The target is a methylated-DNA--[protein]-cysteine S-methyltransferase from Bacillaceae, a DNA repair enzyme. The site combines an exposed strand, the loops around it and the faces of neighbouring helices. Against it sits a 75-residue minibinder. All structures and binding outcomes here are computed predictions, not measurements.

Target sequence: MSYTSNLETPLGNVQITATDQFITSILFGEMLPNNDNTITDLARTQLEAYFSGELTNFQLPLATNGTAFQQRVWEQVNQIPYGSSSFYSTVAEGAGNGRAVRAAASAVGRNTFAIVVPCHRVVGRNGIVTGYRWEPWRKNWLLEFEQQRSR

Starting binder: QNISYFNMKQGKNSGYLSKEQAKPYKKAIKKALKKGDIEKVIKIVKIILAMFPGSKEPVIKIVIKAMAEEKKEKQ

A model of the two together, with the target as the first chain:
């Protein structure tokens, strides 16, 4: 059974989908019909707390789908602290292949858990925002939002 | 298909629920108790224990404290 929730944010609507046990996606997009369960309620509540500045670390059960390398990339992304950033090359190295920077960047861009798996915290060298699945302006907003609150 | 589960916490994955990690769950449990939704409280507890298997004692304390606070607020 698939469950769905929505959250209006300063960045637009966030869609949350889940099973009985796991969040399966968190995406910016058009509002979906609501069909909530406990899992979607937990995600929405934590995202609300994130946008209010009250939460810096998510504690949600996620079901990721990807290769072993992609999952190692997302694990590295998940370790980047709130209000900080890391480089694509650093993420690639932590995922076990520092030479696979393009593959790591592709995996970062395939993240299906907006904000919660914090791919917005991965930047190019020289601090250049080079891409974001949900548009660079959202990435810039999230980076600035977190920096202001982590000082 | 490779499906995996991972916790969105910083640092070591100890499997034990810290006070900081507990905050969003405390909030969710209190909200469910105010609505009288015991089934949701039970589900939240099961989710926490699936993610933090060694945390039965701290989770029980959270629920007991939230129940006591809810009872005082209704008096």
């Amino acid at each position: 059974m698939s469950y769905t929730s929505n959250l209006e944010t300063p960045l637009g609507n966030v869609q949350i989908t889940a099973t009985d046990q796991f969040i399966t996606s968190i995406l910016f997009g058009e509002m979906l019909p609501n069909n909530d369960n406990t899992i979607t309620d937990l995600a929405r509540t934590q995202l609300e707390a994130y946008f209010s500045g009250e939460l810096t670390n998510f504690q949600l059960p996620l079901a990721t789908n990807g290769t072993a390398f992609q999952q190692r990339v997302w694990e590295q992304v998940n370790q980047i602290p709130y209000g900080s950033s890391s480089f694509y090359s650093t993420v690639a190295e932590g995922a076990g292949n520092g030479r696979a920077v393009r593959a790591a960047a592709s995996a970062v861009g395939r993240n299906t858990f907006a904000i919660v798996v914090p791919c917005h915290r991965v930047v190019g060298r020289n601090g250049i925002v080079t891409g974001y699945r949900w548009e660079p302006w959202r990435k810039n907003w999230l980076l600035e939002f977190e920096q202001q609150r982590s000082r | 298909q490779n499906i995996s589960y991972f916790n969105m916490k910083q640092g070591k994955n100890s499997g034990y629920l810290s006070k900081e990690q507990a905050k969003p769950y405390k909030k969710a449990i209190k909200k469910a108790l105010k609505k009288g939704d015991i089934e949701k409280v039970i589900k939240i507890v099961k989710i926490i224990l699936a993610m933090f298997p060694g945390s039965k004692e701290p989770v029980i304390k959270i629920v007991i404290k939230a129940m006591a606070e809810e009872k005082k607020e209704k008096q």

At the outset, the binder's first strand pairs with the target backbone at T64 and G66, while its first two helices lie over target L42, Q59 and P61. Each design makes several changes to the parent sequence, the best binder so far.

The first design combines S4M, K43L, F52N and E69Q, and is predicted to strengthen binding greatly. The binder shifts: strand position 4 gives up its hydrogen bonds to target T64 and Q71 and rests against N65, while binder Y5 takes over the backbone pairing with T64. In the second helix, L43 stays against target T38 but loses the lysine's bond to D20. The loop residue N52 hydrogen-bonds to target Q59, which phenylalanine only grazed, and Q69 makes no lasting contact. No single change can claim the gain, and all four enter the parent sequence.

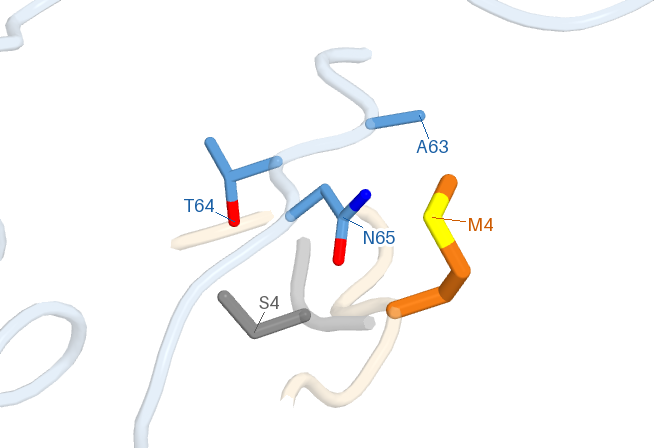
S4M near target A63, T64 and N65, with the old binder overlaid on the new pose, the old side chain gray, the new one orange and target residues blue. Throughout, dashed lines are the polar contacts of just the one model drawn; only those that persist from model to model count as bonds in the text.

Making I3M, M8Y, Q21R and Y25L is predicted to weaken binding sharply. The binder cannot be placed reliably, so the new contacts are unknown. In the parent, M8 lies against target W74 and Y25 hydrogen-bonds to target Q46 and Q59. Leucine cannot make a tyrosine's side-chain hydrogen bonds, which may contribute. The parent stands.

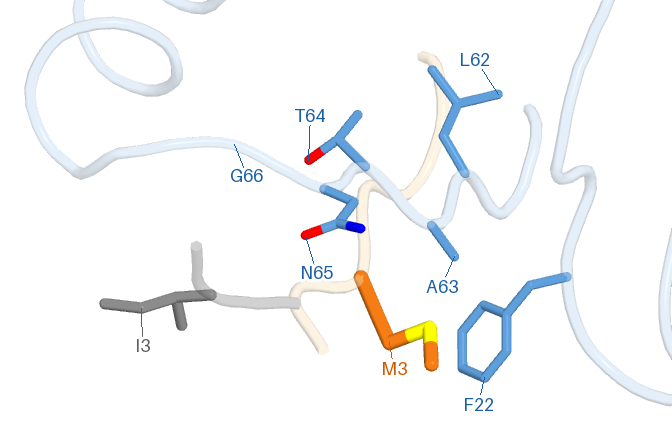
I3M overlaid on the parent's pose, near target F22 and L62 to G66.

With N2Q, M4F, Y5V and I47K, predicted binding is much weaker, and again no dependable pose emerges. Three changes alter the pairing strand, and I47K puts a charge where isoleucine meets the nonpolar target residues I39 and P61. Either could be costly, and none is kept.

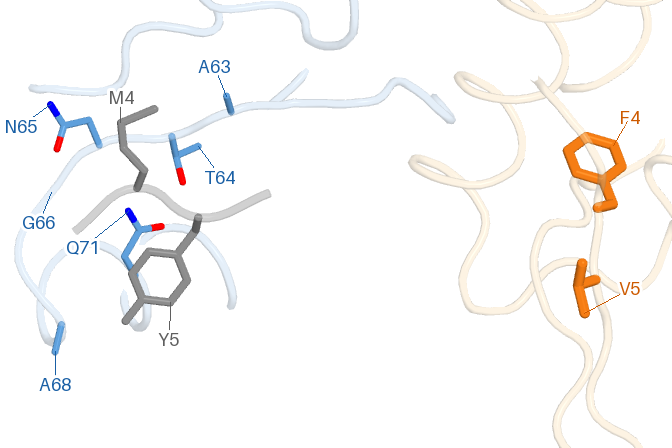
M4F and Y5V overlaid on the parent's pose, near target T64, N65, G66 and Q71.

The set F6V, M8Q and Q10E is predicted to weaken binding. The strand slides, moving position 6 from target F22 and A63 to F58, L62 and V116, with a backbone bond to L60. Binder Q8 finds new hydrogen bonds, but E10 loses the glutamine's contacts with target F58, L60 and L62. With gains and losses mixed, the cause is unclear, and the parent is retained.

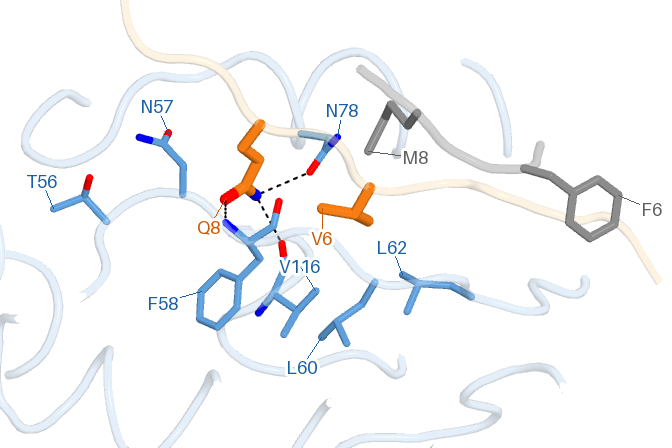
M8Q and F6V near target F58, L60, L62, N78 and V116, with the old binder overlaid on the new pose.

A large drop in predicted binding follows I3V, M4F, M8N and I44L. The pose shifts, and binder F4 pairs with target L62 while Y5 loses T64. The short, polar N8 hardly reaches the target, whereas methionine lay against T64, W74 and E75. Those losses may outweigh the contact that binder L44 adds with target L42. The changes are dropped.

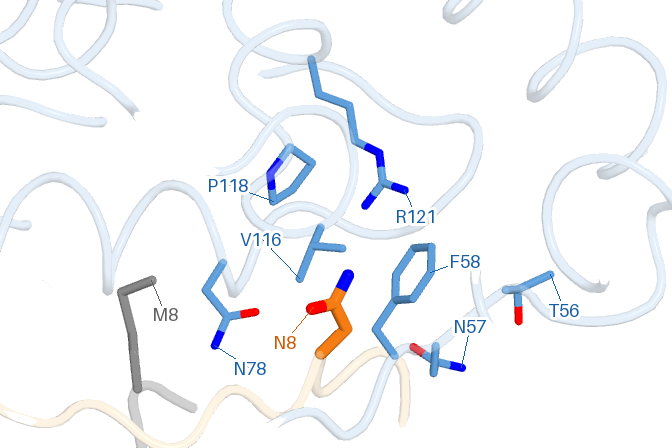
M8N near target N57, F58 and N78, with the old binder overlaid on the new pose.

Together, F6V, P24V and K40A are predicted to strengthen binding. The strand slides again, so that binder N2 pairs with target T64 and V6 with L60. Valine favors strands, and its compact side chain settles among target F58, L62 and V116. In the helices, V24 keeps target Q46 but loses L55, and A40 sits against T38, which lysine only brushed. F6V also appeared in a design predicted to bind more weakly, so the accompanying changes evidently matter. This becomes the parent sequence.

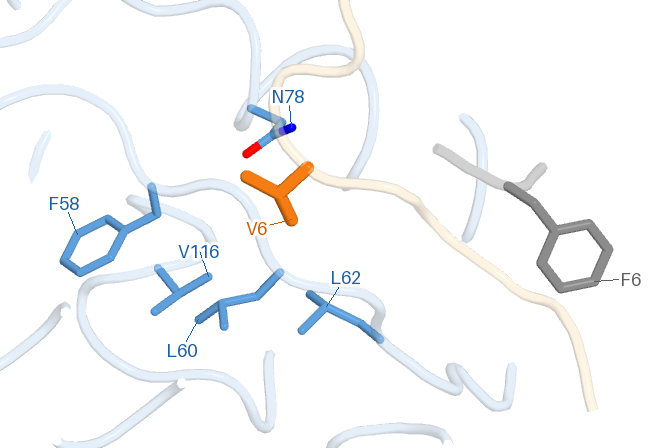
F6V among target F58, L60, L62 and V116, with the old binder overlaid on the new pose.

Introducing Q1L, N7S and E20Y is predicted to weaken binding considerably. Binder N7 had hydrogen-bonded to target F58 and Q59, and E20 to T56 and N57. Serine makes only glancing contact and tyrosine simply leans on target E54. The contact L1 makes with target A63 seems a poor trade for that polar network, and the parent stays.

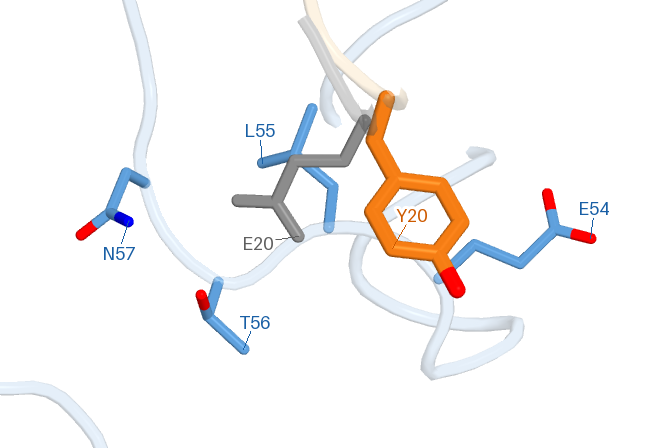
E20Y beside target E54, L55, T56 and N57.

The pair I3S and K31S is predicted to weaken binding. Serine cannot cover target F22 and A63 as isoleucine does. On the first helix, S31 escapes the lysine's like-charge encounter with target R44 but also loses its hydrogen bond to T45. Both positions appear to need more reach, and neither change is kept.

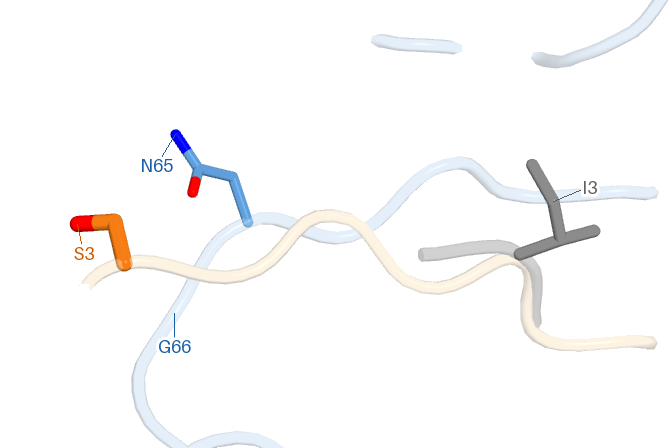
I3S near target N65 and G66, with the old binder overlaid on the new pose.

For Q1F, V6H and M51N, the prediction is much weaker binding. Binder F1 touches target A63. H6 gains hydrogen bonds, including one to target N78, but leaves L62, while N51 loses the methionine's contacts with target L60 and P61. Polar groups may be poor substitutes on these nonpolar surfaces. The parent is unchanged.

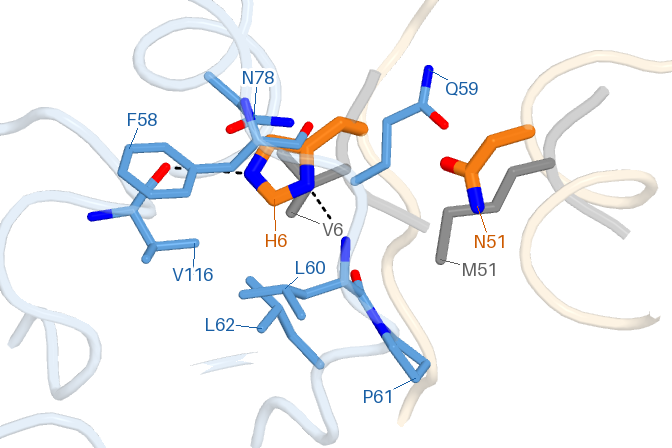
V6H and M51N around target F58, Q59, L60, P61 and L62.

Combining N2K, V6I, V24I and M51N is predicted to weaken binding. The strand slips, with binder K2 pairing with target G66 and I6 with L62, and binder M4 loses target W74 and E75. I24 covers more of the target, but N51 again reaches only Q59. The altered pairing and shorter reach are both plausible costs, and the design is set aside.

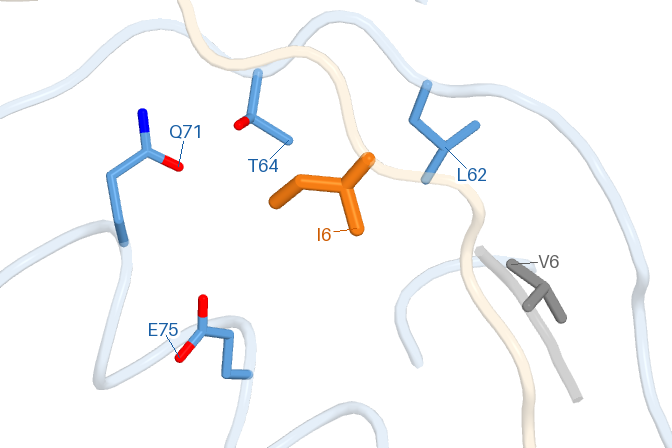
V6I near target L62, T64, Q71 and E75, with the old binder overlaid on the new pose.

L43N and M51V, both in the second helix, are predicted to weaken binding severely. Asparagine loses target I39 and scarcely meets T38. Valine, though nonpolar, misses target L60 and P61, suggesting that position 51 needs length as well as hydrophobicity. The parent stands.

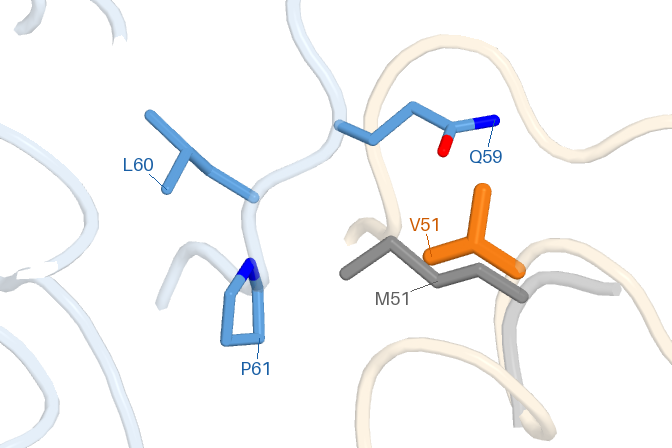
M51V beside target Q59, L60 and P61.

Predicted binding falls steeply with N2F, I47F and N52T. Binder F2 preserves the backbone bonds to target T64, and F47 touches more target residues than isoleucine did. However, T52 loses the hydrogen bond to target Q59, and binder N7 loses its bonds to F58 and Q59. The bulkier ring at 47 might disturb this area, though the contacts do not establish that. Nothing is carried forward.

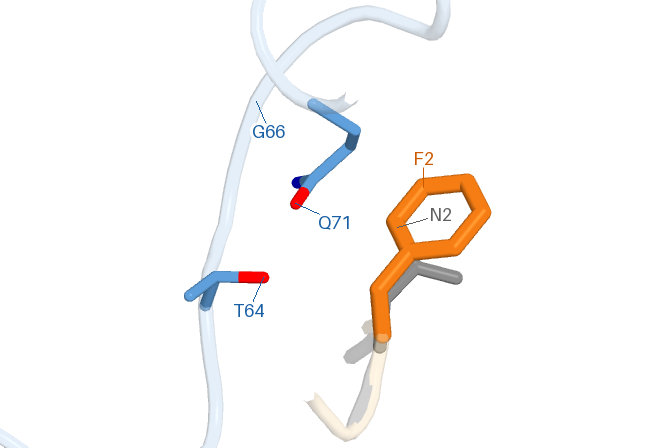
N2F near target T64, G66 and Q71.

The design with M4Y, K35L and M51A is predicted to weaken binding. The flexible M4 lay across target L62, T64, W74 and E75, whereas tyrosine makes only faint contact and loses the backbone bond to L62. Binder L35 forfeits a salt bridge with target D41, and A51 falls short of L60 and P61. Each change removes something, and the parent is retained.

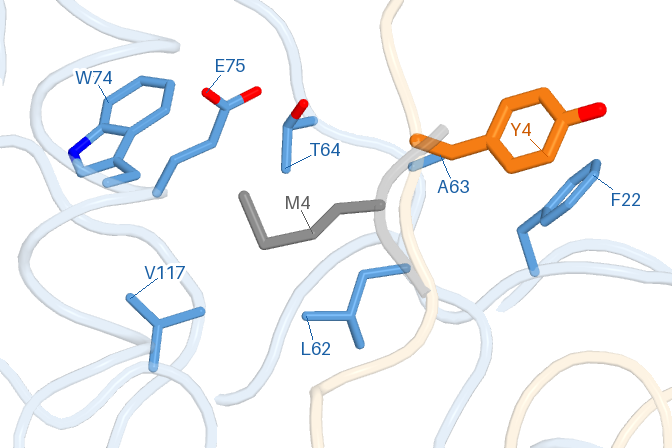
M4Y near target L62, T64, W74 and E75.

A28V and K31R, both in the first helix, are predicted to strengthen binding. Alanine only skimmed target L42, while valine fills the space against D41, L42 and T45. Arginine keeps the hydrogen bond to target T45 and adds a salt bridge to D41, although R44 remains close. Closer packing and charge pairing probably share the credit, and both changes join the parent sequence.

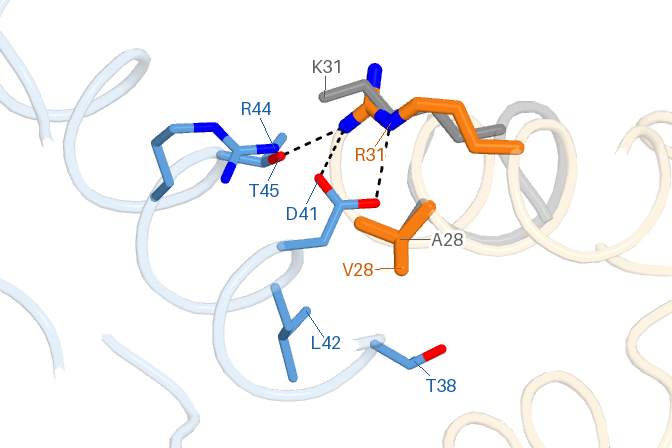
K31R and A28V facing target D41, L42, R44 and T45.

Applying N7D, Q21M, A40L and M51Q is predicted to weaken binding greatly. Binder D7 remains marginal, and M21 spreads over more surface but loses a hydrogen bond to the target N57 backbone. L40 makes less contact with target T38 than alanine did, and Q51, despite its length, misses L60 and P61. Position 51 thus seems to need a nonpolar tip. The parent stays.

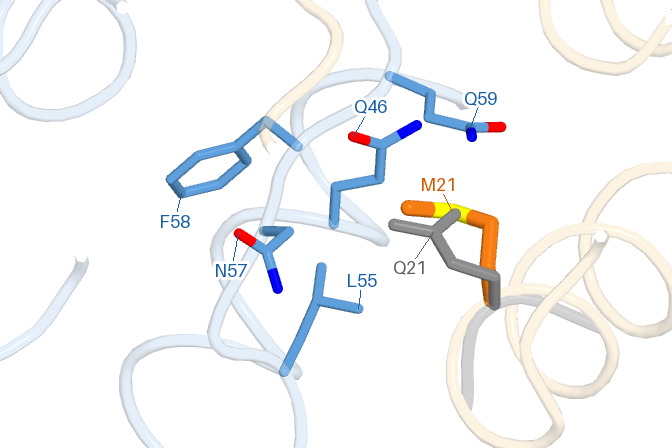
Q21M among target Q46, L55, N57, F58 and Q59.

With V6P, Y25M, K27L and L43M, binding is predicted to weaken. Proline stays in the nonpolar pocket but lacks a backbone NH, and the pairing with target L60 disappears. Binder M25 loses the hydrogen bond to target Q59, L27 draws back from T45, and M43 keeps I39. The missing hydrogen bonds are a likely cost, and the changes are discarded.

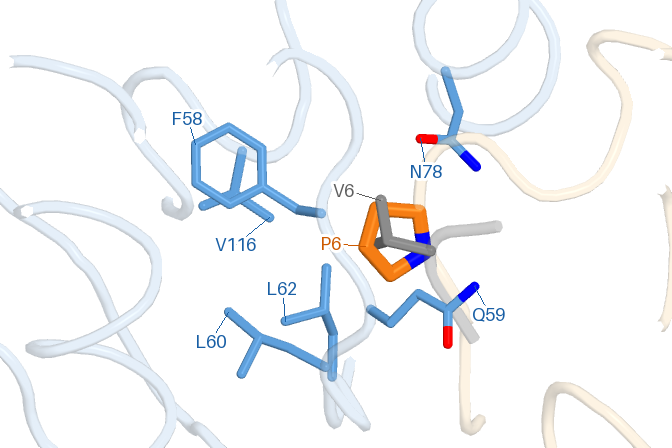
V6P among target F58, L60, L62 and V116.

The loop changes M8Q and K9P are predicted to leave binding about the same. Position 8 trades contact with target N57 and P81 for hydrogen bonds to F58, V116 and N78, while P9 only skirts the surface. The exchange appears roughly even, so the parent is kept.

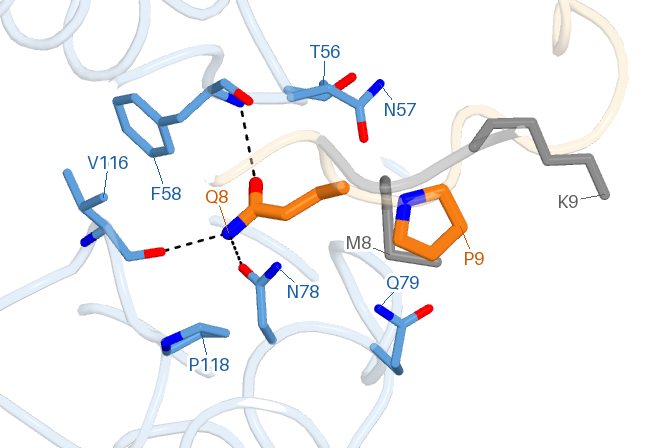
M8Q and K9P near target N57, F58, N78 and V116.

The best design overall carries S4M, F6V, P24V, A28V, K31R, K40A, K43L, F52N and E69Q. It has a confidently modelled interface and is predicted to bind far more strongly than the starting binder.

Its sequence: QNIMYVNMKQGKNSGYLSKEQAKVYKKVIKRALKKGDIEAVILIVKIILAMNPGSKEPVIKIVIKAMAQEKKEKQ

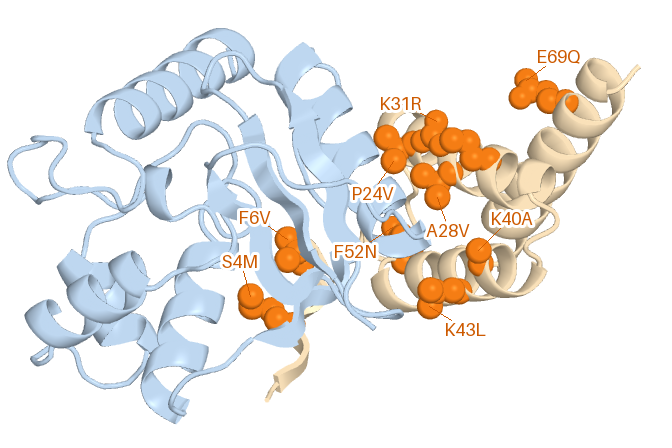
The final complex, with the target pale blue, the binder pale orange and side chains that differ from the start as orange spheres.

Because changes always came in groups, the preferences of individual positions are inferences. The predictions favor a binder strand whose positions 2, 4 and 6 pair with target T64, L62 and L60. It carries isoleucine at 3 over target F22, flexible methionine at 4 toward W74, and compact valine at 6 among F58, L62 and V116.

In the helices, they favor valines at 24 and 28 against target T45, arginine at 31 beside D41, and a small residue at 40. Nonpolar L43, I47 and especially the long M51 cover target I39, L42, L60 and P61, while binder Q21, Y25 and N52 supply hydrogen bonds around target N57 and Q59. They disfavor short or polar side chains at 51, polar ones at 3, 43 and 47, aromatic rings at 4, proline in the pairing strand, and giving up hydrogen bonds merely for added bulk.